# A nanobody on the strands of a carboxypeptidase regulator

The nanobody covered a surface made largely of β-strands on a carboxypeptidase regulator from Roseateles puraquae, where arginines and glutamates lay among smaller, uncharged side chains. All structures and binding outcomes here were estimated by computation, and none was measured.

Target sequence: MRTLTSRLLGSTLVALAAAAAGGAWADPLPPMHHQGSVQYLSGGIGKDEARAVQAAAPAWPAVLEFVAHDPQAKADEFLANVSVQVRDAHQHTVLATVSEGPFVLAKLAPGRYEVQATVEGRTLTRAITVPAQGSSREVFVWTGRSARPLA

Starting nanobody: QVQLVESGGGLVQAGGSLRLSCAVSGRTSSVLVAGWFRQAPGKEREFVATINLFSGSTLYADSVKGRFTISRDTAKNMVFLQMNSLKIEDTALYYCAVSDYYDNDRPPTADDYDYWGQGTQVTVSS

Predicted complex (target, then binder):
Amino acid sequence: MRTLTSRLLGSTLVALAAAAAGGAWADPLPPMHHQGSVQYLSGGIGKDEARAVQAAAPAWPAVLEFVAHDPQAKADEFLANVSVQVRDAHQHTVLATVSEGPFVLAKLAPGRYEVQATVEGRTLTRAITVPAQGSSREVFVWTGRSARPLA
Amino acid sequence: QVQLVESGGGLVQAGGSLRLSCAVSGRTSSVLVAGWFRQAPGKEREFVATINLFSGSTLYADSVKGRFTISRDTAKNMVFLQMNSLKIEDTALYYCAVSDYYDNDRPPTADDYDYWGQGTQVTVSS
Repeated sequence: MRTLTSRLLGSTLVALAAAAAGGAWADPLPPMHHQGSVQYLSGGIGKDEARAVQAAAPAWPAVLEFVAHDPQAKADEFLANVSVQVRDAHQHTVLATVSEGPFVLAKLAPGRYEVQATVEGRTLTRAITVPAQGSSREVFVWTGRSARPLA
Repeated sequence: QVQLVESGGGLVQAGGSLRLSCAVSGRTSSVLVAGWFRQAPGKEREFVATINLFSGSTLYADSVKGRFTISRDTAKNMVFLQMNSLKIEDTALYYCAVSDYYDNDRPPTADDYDYWGQGTQVTVSS
């Protein structure tokens, strides 16, 4: 084998080569994790990683995004270190993690889920429906100064 | 699109009881919470009670705690408000509302809810 990197390009790391006819989206993705049977990734810190994650998102059944909105500045800021808990329709936790950037992409089975997201003591809860095919995207928005951490 | 239809309002004597119903239809798979709000003449719409449709967890305004009970029938997509020990101050137009989101760290407000019914009048007489 002339290229020693074929093994590194295979399997899970080869996400860098698979569908990448037009881009590097597969290569710069954050690392894949497992929790039970749920595969997920989290990231989007920095321009290149955020672009890669957003480009990958339509291929993921569940896409969670975390932002703070300051109405006085009329601006949104991406958040990280969001504590995320996903429960299925029977209230069983299927994913519990801390986000490594503003995004969590998860391969959840089709169905209804309750998602609780907490940043610095402030918890938002949303229902999501993961379709049998395609993607469900949900944005969690913490608004105002009360959504900011207490110093 | 979600549609809500309230029923069960009416005239009742102080100390009496009344049961409100809310039929929820349309794209109900995204609904997380249902709530009841009320609006007396000349006042802002105020929170009464809410129920998480996944967990069954409830929250009540202090003014109705112990007298009102919110409940659900998930199979029929129905939400109920049992109102006991009614007071003249409970006179209001009562609205059912739903949302796909809930802020766990503050009291619910009308702005948290995206879909509303037309309201059902409750009038408490002496």

Numbering is sequential along each chain and follows no antibody scheme. At the start, the binder's CDR3 paired backbone to backbone with the target strand spanning Arg122 to Ala127. CDR1 hydrogen-bonded to target Arg112 and Thr129, and CDR2 lay against target Arg112, Tyr113 and Glu114. Each variant was built from the working design, the best so far, and compared with it. All mutations were in the binder.

## CDR1 and CDR2 around target Arg112 and Glu114

With p.Ser30Phe, p.Val31Gln and p.Asn52Trp, computed binding went down sharply, and the variant had no reliable placement. Tryptophan could not be expected to reproduce the hydrogen bond from Asn52 to target Glu114, and its bulk may have crowded the site, though the other mutations could also have contributed.

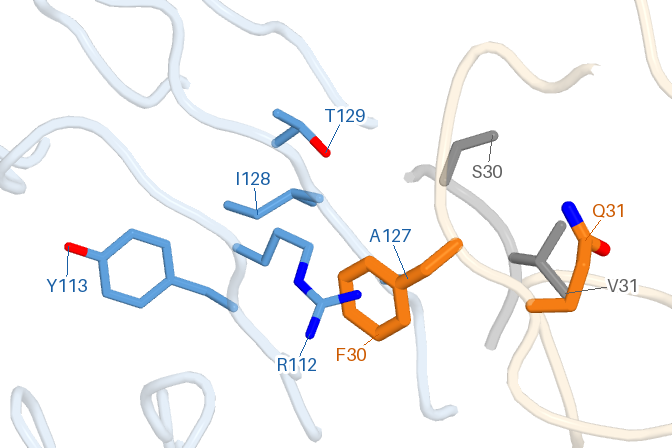
The sites of p.Ser30Phe and p.Val31Gln near target Arg112, Ala127 and Thr129, with old side chains gray, new ones orange and target residues blue. Dashes in these pictures mark polar contacts in a single prediction; only those that persist from model to model count as bonds in the text.

Computed binding went up with p.Ser29Glu and p.Phe54Met, and this variant became the working design. Glu29 kept the backbone hydrogen bonds to target Arg112 and Thr129. Met54 still rested on target Arg112, Tyr113 and Glu114 but no longer on Ala127, and binder Tyr101 lost touch with target Leu124. These contacts did not explain the gain.

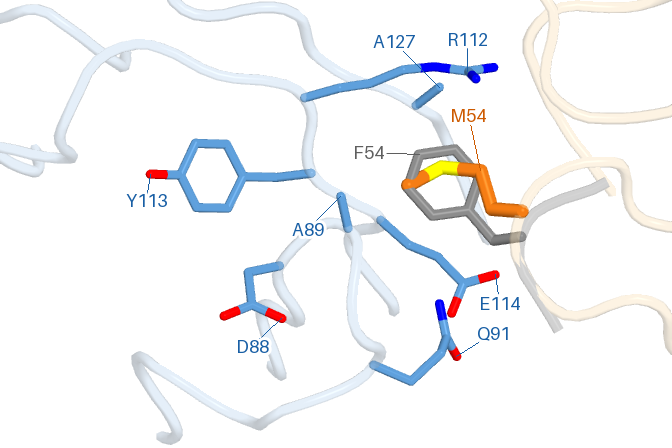
p.Phe54Met beside target Arg112, Tyr113, Glu114 and Ala127.

Combining p.Leu32Val, p.Met54Val and p.Asp100Phe sent computed binding far down and left the docking uncertain. Leu32 had lain against target Thr125, Arg126 and Ala127, and valine was perhaps too short both there and at 54. Phe100 also removed the carboxylate that had paired with target Arg126.

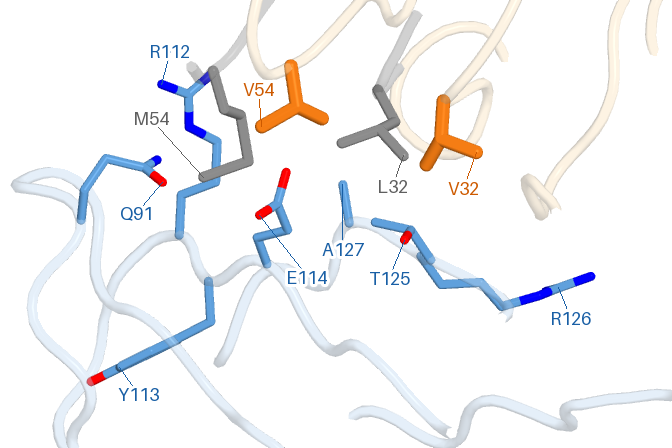
p.Leu32Val and p.Met54Val with target Arg112 to Glu114 and Thr125 to Ala127.

The variant carrying p.Ser30Lys, p.Leu32Ala and p.Tyr101Arg also went down steeply in computed binding, with no trustworthy arrangement. Alanine would have given up most of the Leu32 packing, while arginine put a positive charge where Tyr101 had leaned on target Arg126.

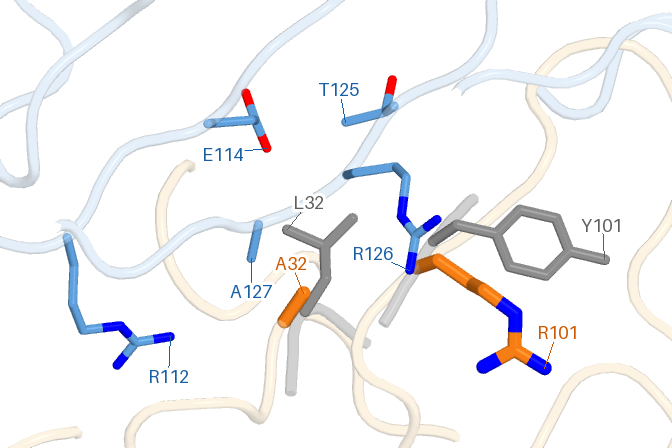
p.Leu32Ala and p.Tyr101Arg near target Thr125, Arg126 and Ala127.

For p.Val31Ile with p.Ser55Arg, computed binding went down. Ile31 retained the backbone hydrogen bond to target Arg112. Ser55 had only grazed target Gln91, whereas Arg55 packed against it and formed a salt bridge with target Glu114. It also approached target Arg87, and that repulsion may have outweighed the new contacts.

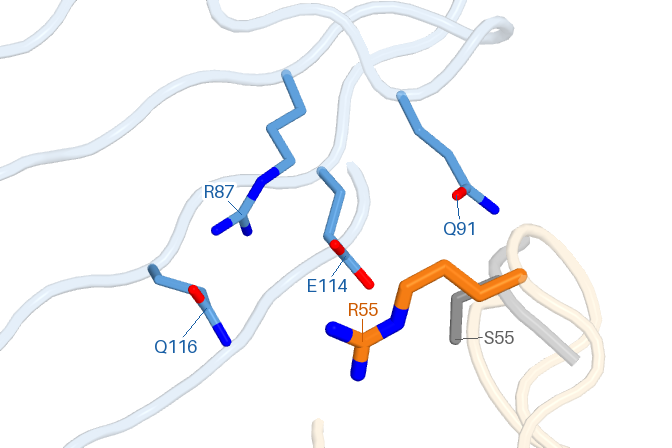
p.Ser55Arg among target Arg87, Gln91 and Glu114.

Next came p.Glu29Leu, p.Met54Phe and p.Tyr102His, which took computed binding up and were all carried forward. Leu29 packed on target Thr129, although the backbone hydrogen bonds at 29 were absent from this model. The restored Phe54 spread further than methionine, reaching target Ala89 and Ala127, and His102 preserved the backbone pairing with target Thr125. Broader nonpolar contact was a plausible cause, but phenylalanine could not take the credit alone, since an earlier variant had improved while losing it.

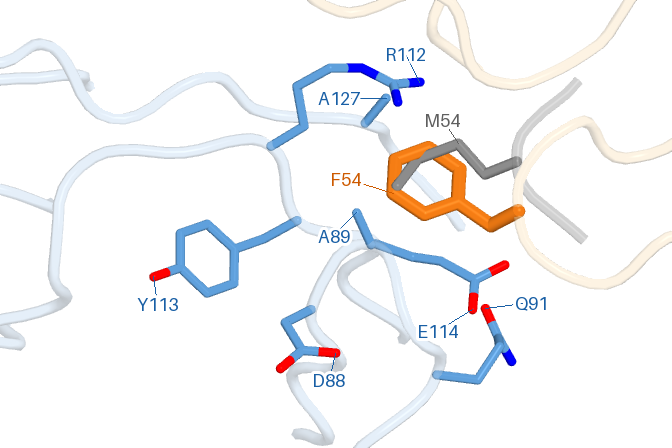
p.Met54Phe with target Ala89, Arg112, Tyr113, Glu114 and Ala127.

## The patch around target Arg126 and Glu138

A variant with p.Ser30Arg, p.Asp100Asn and p.Asp105Ser moved computed binding up and became the working design. Arg30 traded the serine's hydrogen bonds to target Thr129 for a salt bridge with target Glu138. Asp100 had paired with target Arg126 but also sat near Glu138; neutral Asn100 shed both the salt bridge and the repulsion while hydrogen-bonding to Arg126 and Ala127. Ser105 gave up a bond to the backbone of target Thr123 and made one to target Arg122. A better charge match around Glu138 probably helped.

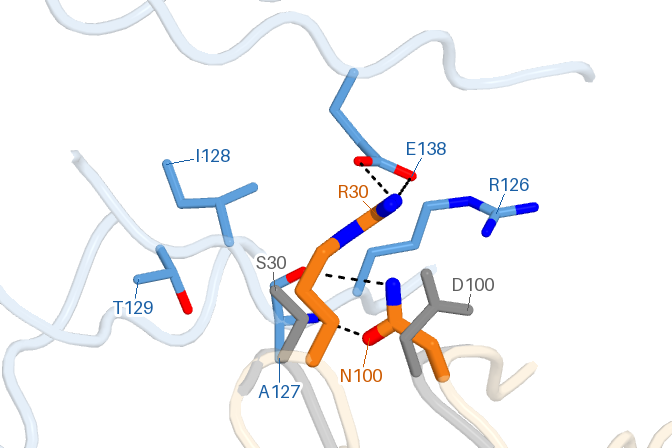
p.Asp100Asn and p.Ser30Arg near target Arg126, Ala127 and Glu138.

Under p.Arg30Thr, p.Val31Tyr and p.Phe54Ser, computed binding went down heavily, and no dependable complex emerged. Threonine could not maintain the salt bridge to target Glu138, serine offered little of the Phe54 packing surface, and tyrosine added bulk near target Arg112.

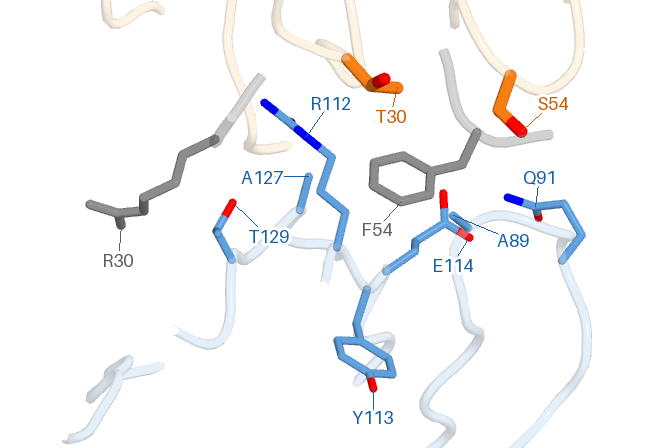
p.Phe54Ser and p.Arg30Thr with target Arg112, Tyr113, Glu114 and Thr129.

Restoring starting residues through p.Leu29Ser, p.Arg30Ser and p.Asn100Asp brought computed binding down. Ser29 hydrogen-bonded to target Thr129 and Asp100 recovered its salt bridge with target Arg126, but Ser30 made only glancing contact and the bridge to target Glu138 disappeared. This suggested that Arg30 and Asn100 together suited the patch better, although the change at 29 clouded the comparison.

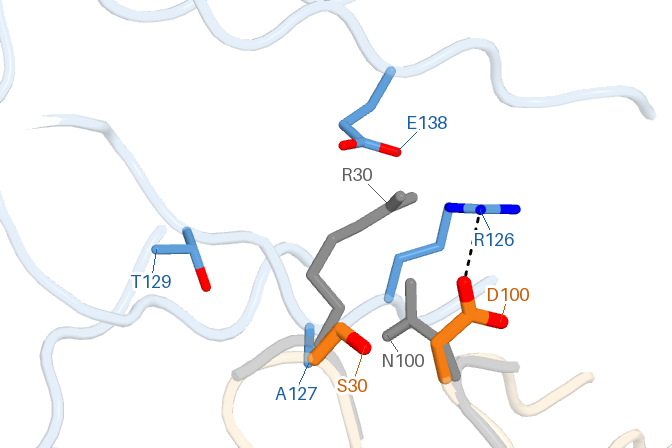
p.Asn100Asp and p.Arg30Ser near target Arg126, Thr129 and Glu138.

## CDR3 along the strand from target Arg122

Introducing p.Tyr101Phe and p.Asn104Asp drove computed binding up, and both joined the working design. Phe101 lay on target Leu124 and Arg126 as tyrosine had, so the hydroxyl seemed dispensable. Asp104 kept the hydrogen bonding and packing with target Thr123 but lost the asparagine's contacts with target Gly121 and Arg122. A negative charge may have suited this arginine-bearing strand, yet no new salt bridge appeared to account for the gain.

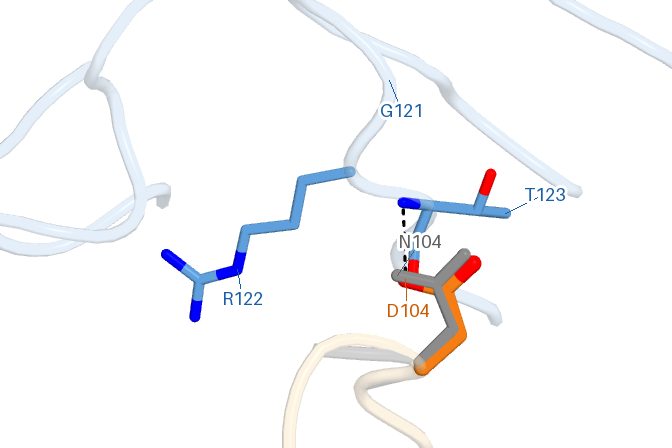
p.Asn104Asp beside target Gly121, Arg122 and Thr123.

Computed binding went far down with p.Asn100Tyr, p.Asp103Val and p.Ser105Val, and the binder's position became doubtful. The valines removed the side chains that had held target Arg122, Asp103 by a salt bridge and Ser105 by a hydrogen bond. Tyrosine may also have been too large beside target Ala127.

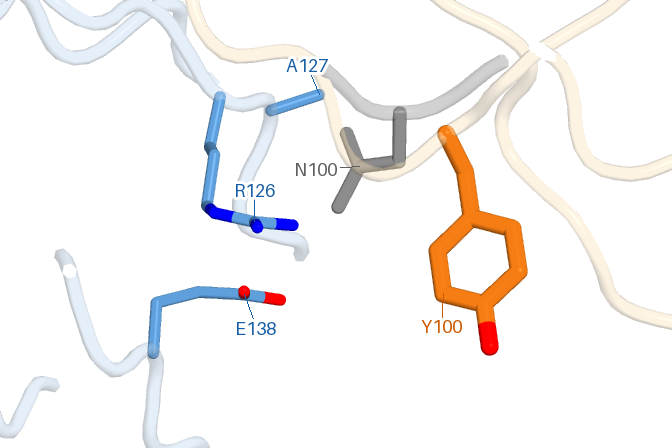
p.Asn100Tyr near target Arg126, Ala127 and Glu138, with the variant laid onto the earlier design's pose.

Pairing p.Asn52Tyr with p.Phe101Tyr pushed computed binding steeply down and gave no convincing placement. Tyr101 had been accommodated in earlier working designs, so suspicion fell mainly on Tyr52, a large ring replacing the compact amide that bonded to target Glu114.

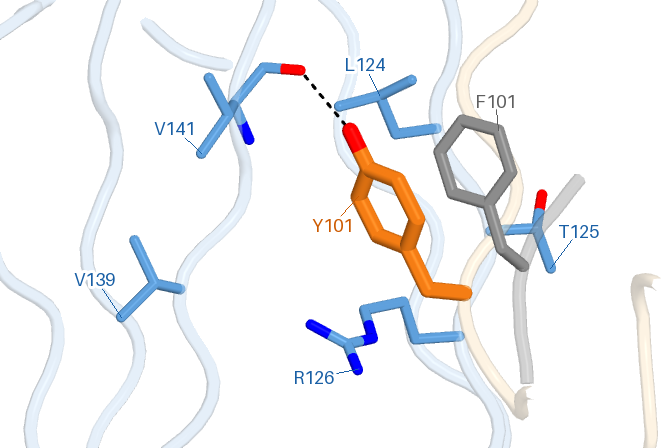
p.Phe101Tyr beside target Leu124, Thr125 and Arg126.

When p.Leu29Val, p.Asp103Thr and p.Asp104Arg were combined, computed binding went down sharply and the docking was unreliable. Val29 shortened the side chain resting on target Thr129. Probably more important, CDR3 lost the Asp103 salt bridge to target Arg122 and gained a positive charge nearby.

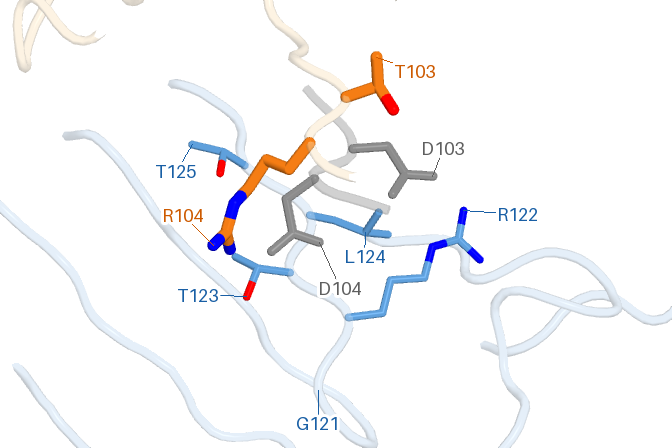
p.Asp104Arg and p.Asp103Thr near target Arg122, Thr123 and Leu124, with the variant laid onto the earlier design's pose.

## CDR2 and the residues facing target Arg126

The mutations p.Leu29Phe, p.Ser55Arg and p.Asn100Arg took computed binding a long way down, leaving no credible complex. Arginine at 100 would have faced target Arg126, and Arg55 had already come close to target Arg87 in another variant. Repulsion was therefore a reasonable suspect, though the larger Phe29 could not be excluded.

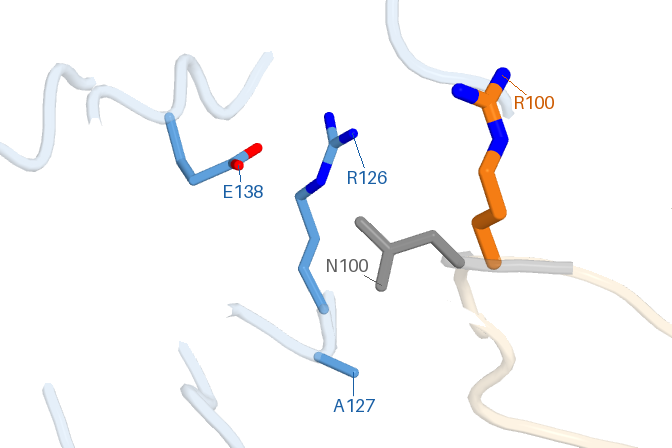
p.Asn100Arg with target Arg126, Ala127 and Glu138.

With p.Asn52Lys and p.Phe101Leu, computed binding went down markedly, again without a secure placement. Lysine might have complemented target Glu114, but was perhaps too long to stand in for Asn52. Leucine also removed the flat ring that had covered target Leu124 and Arg126.

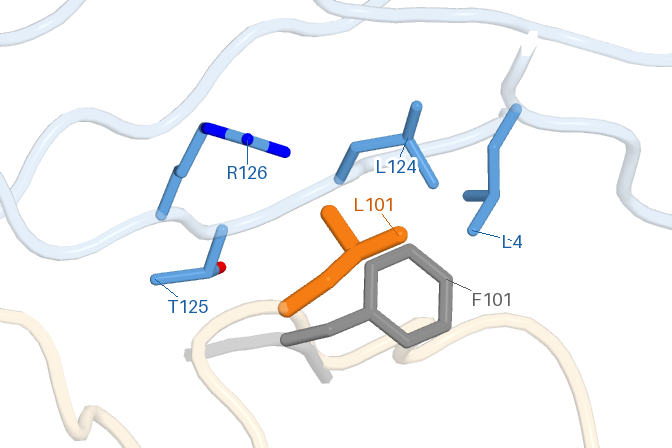
p.Phe101Leu beside target Leu124, Thr125 and Arg126.

## The interface as a whole

The best design overall was the variant that introduced p.Tyr101Phe and p.Asn104Asp. Its computed binding was far above the start, and its interface was predicted with confidence.

Final nanobody: QVQLVESGGGLVQAGGSLRLSCAVSGRTLRVLVAGWFRQAPGKEREFVATINLFSGSTLYADSVKGRFTISRDTAKNMVFLQMNSLKIEDTALYYCAVSNFHDDSRPPTADDYDYWGQGTQVTVSS

It differed from the start by p.Ser29Leu, p.Ser30Arg, p.Asp100Asn, p.Tyr101Phe, p.Tyr102His, p.Asn104Asp and p.Asp105Ser.

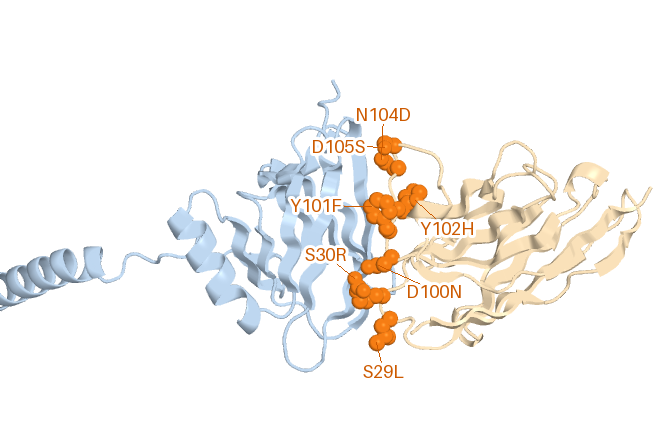
The whole final complex, with the target pale blue, the binder pale orange and side chains differing from the start as orange spheres.

Because mutations always came in groups, individual preferences remained inferences. The predictions favored a CDR3 whose backbone at binder positions 102 and 104 paired with target Thr125 and Thr123. Along that loop they favored neutral Asn100 by target Arg126, an aromatic ring at 101 over target Leu124 and Arg126, and acidic Asp103 with small, polar Ser105 at target Arg122.

In CDR1 they favored Leu29 on target Thr129, Arg30 opposite target Glu138, and Leu32 on target Thr125 and Arg126. In CDR2 they favored compact Asn52 at target Glu114 and a large hydrophobic residue at 54, phenylalanine or methionine, across target Arg112 to Glu114.

They argued against shrinking binder residues 32 or 54, enlarging 52, putting a ring at 100, removing the charge at 103, or placing arginine at 55, 100, 101 or 104, close to the target's own arginines.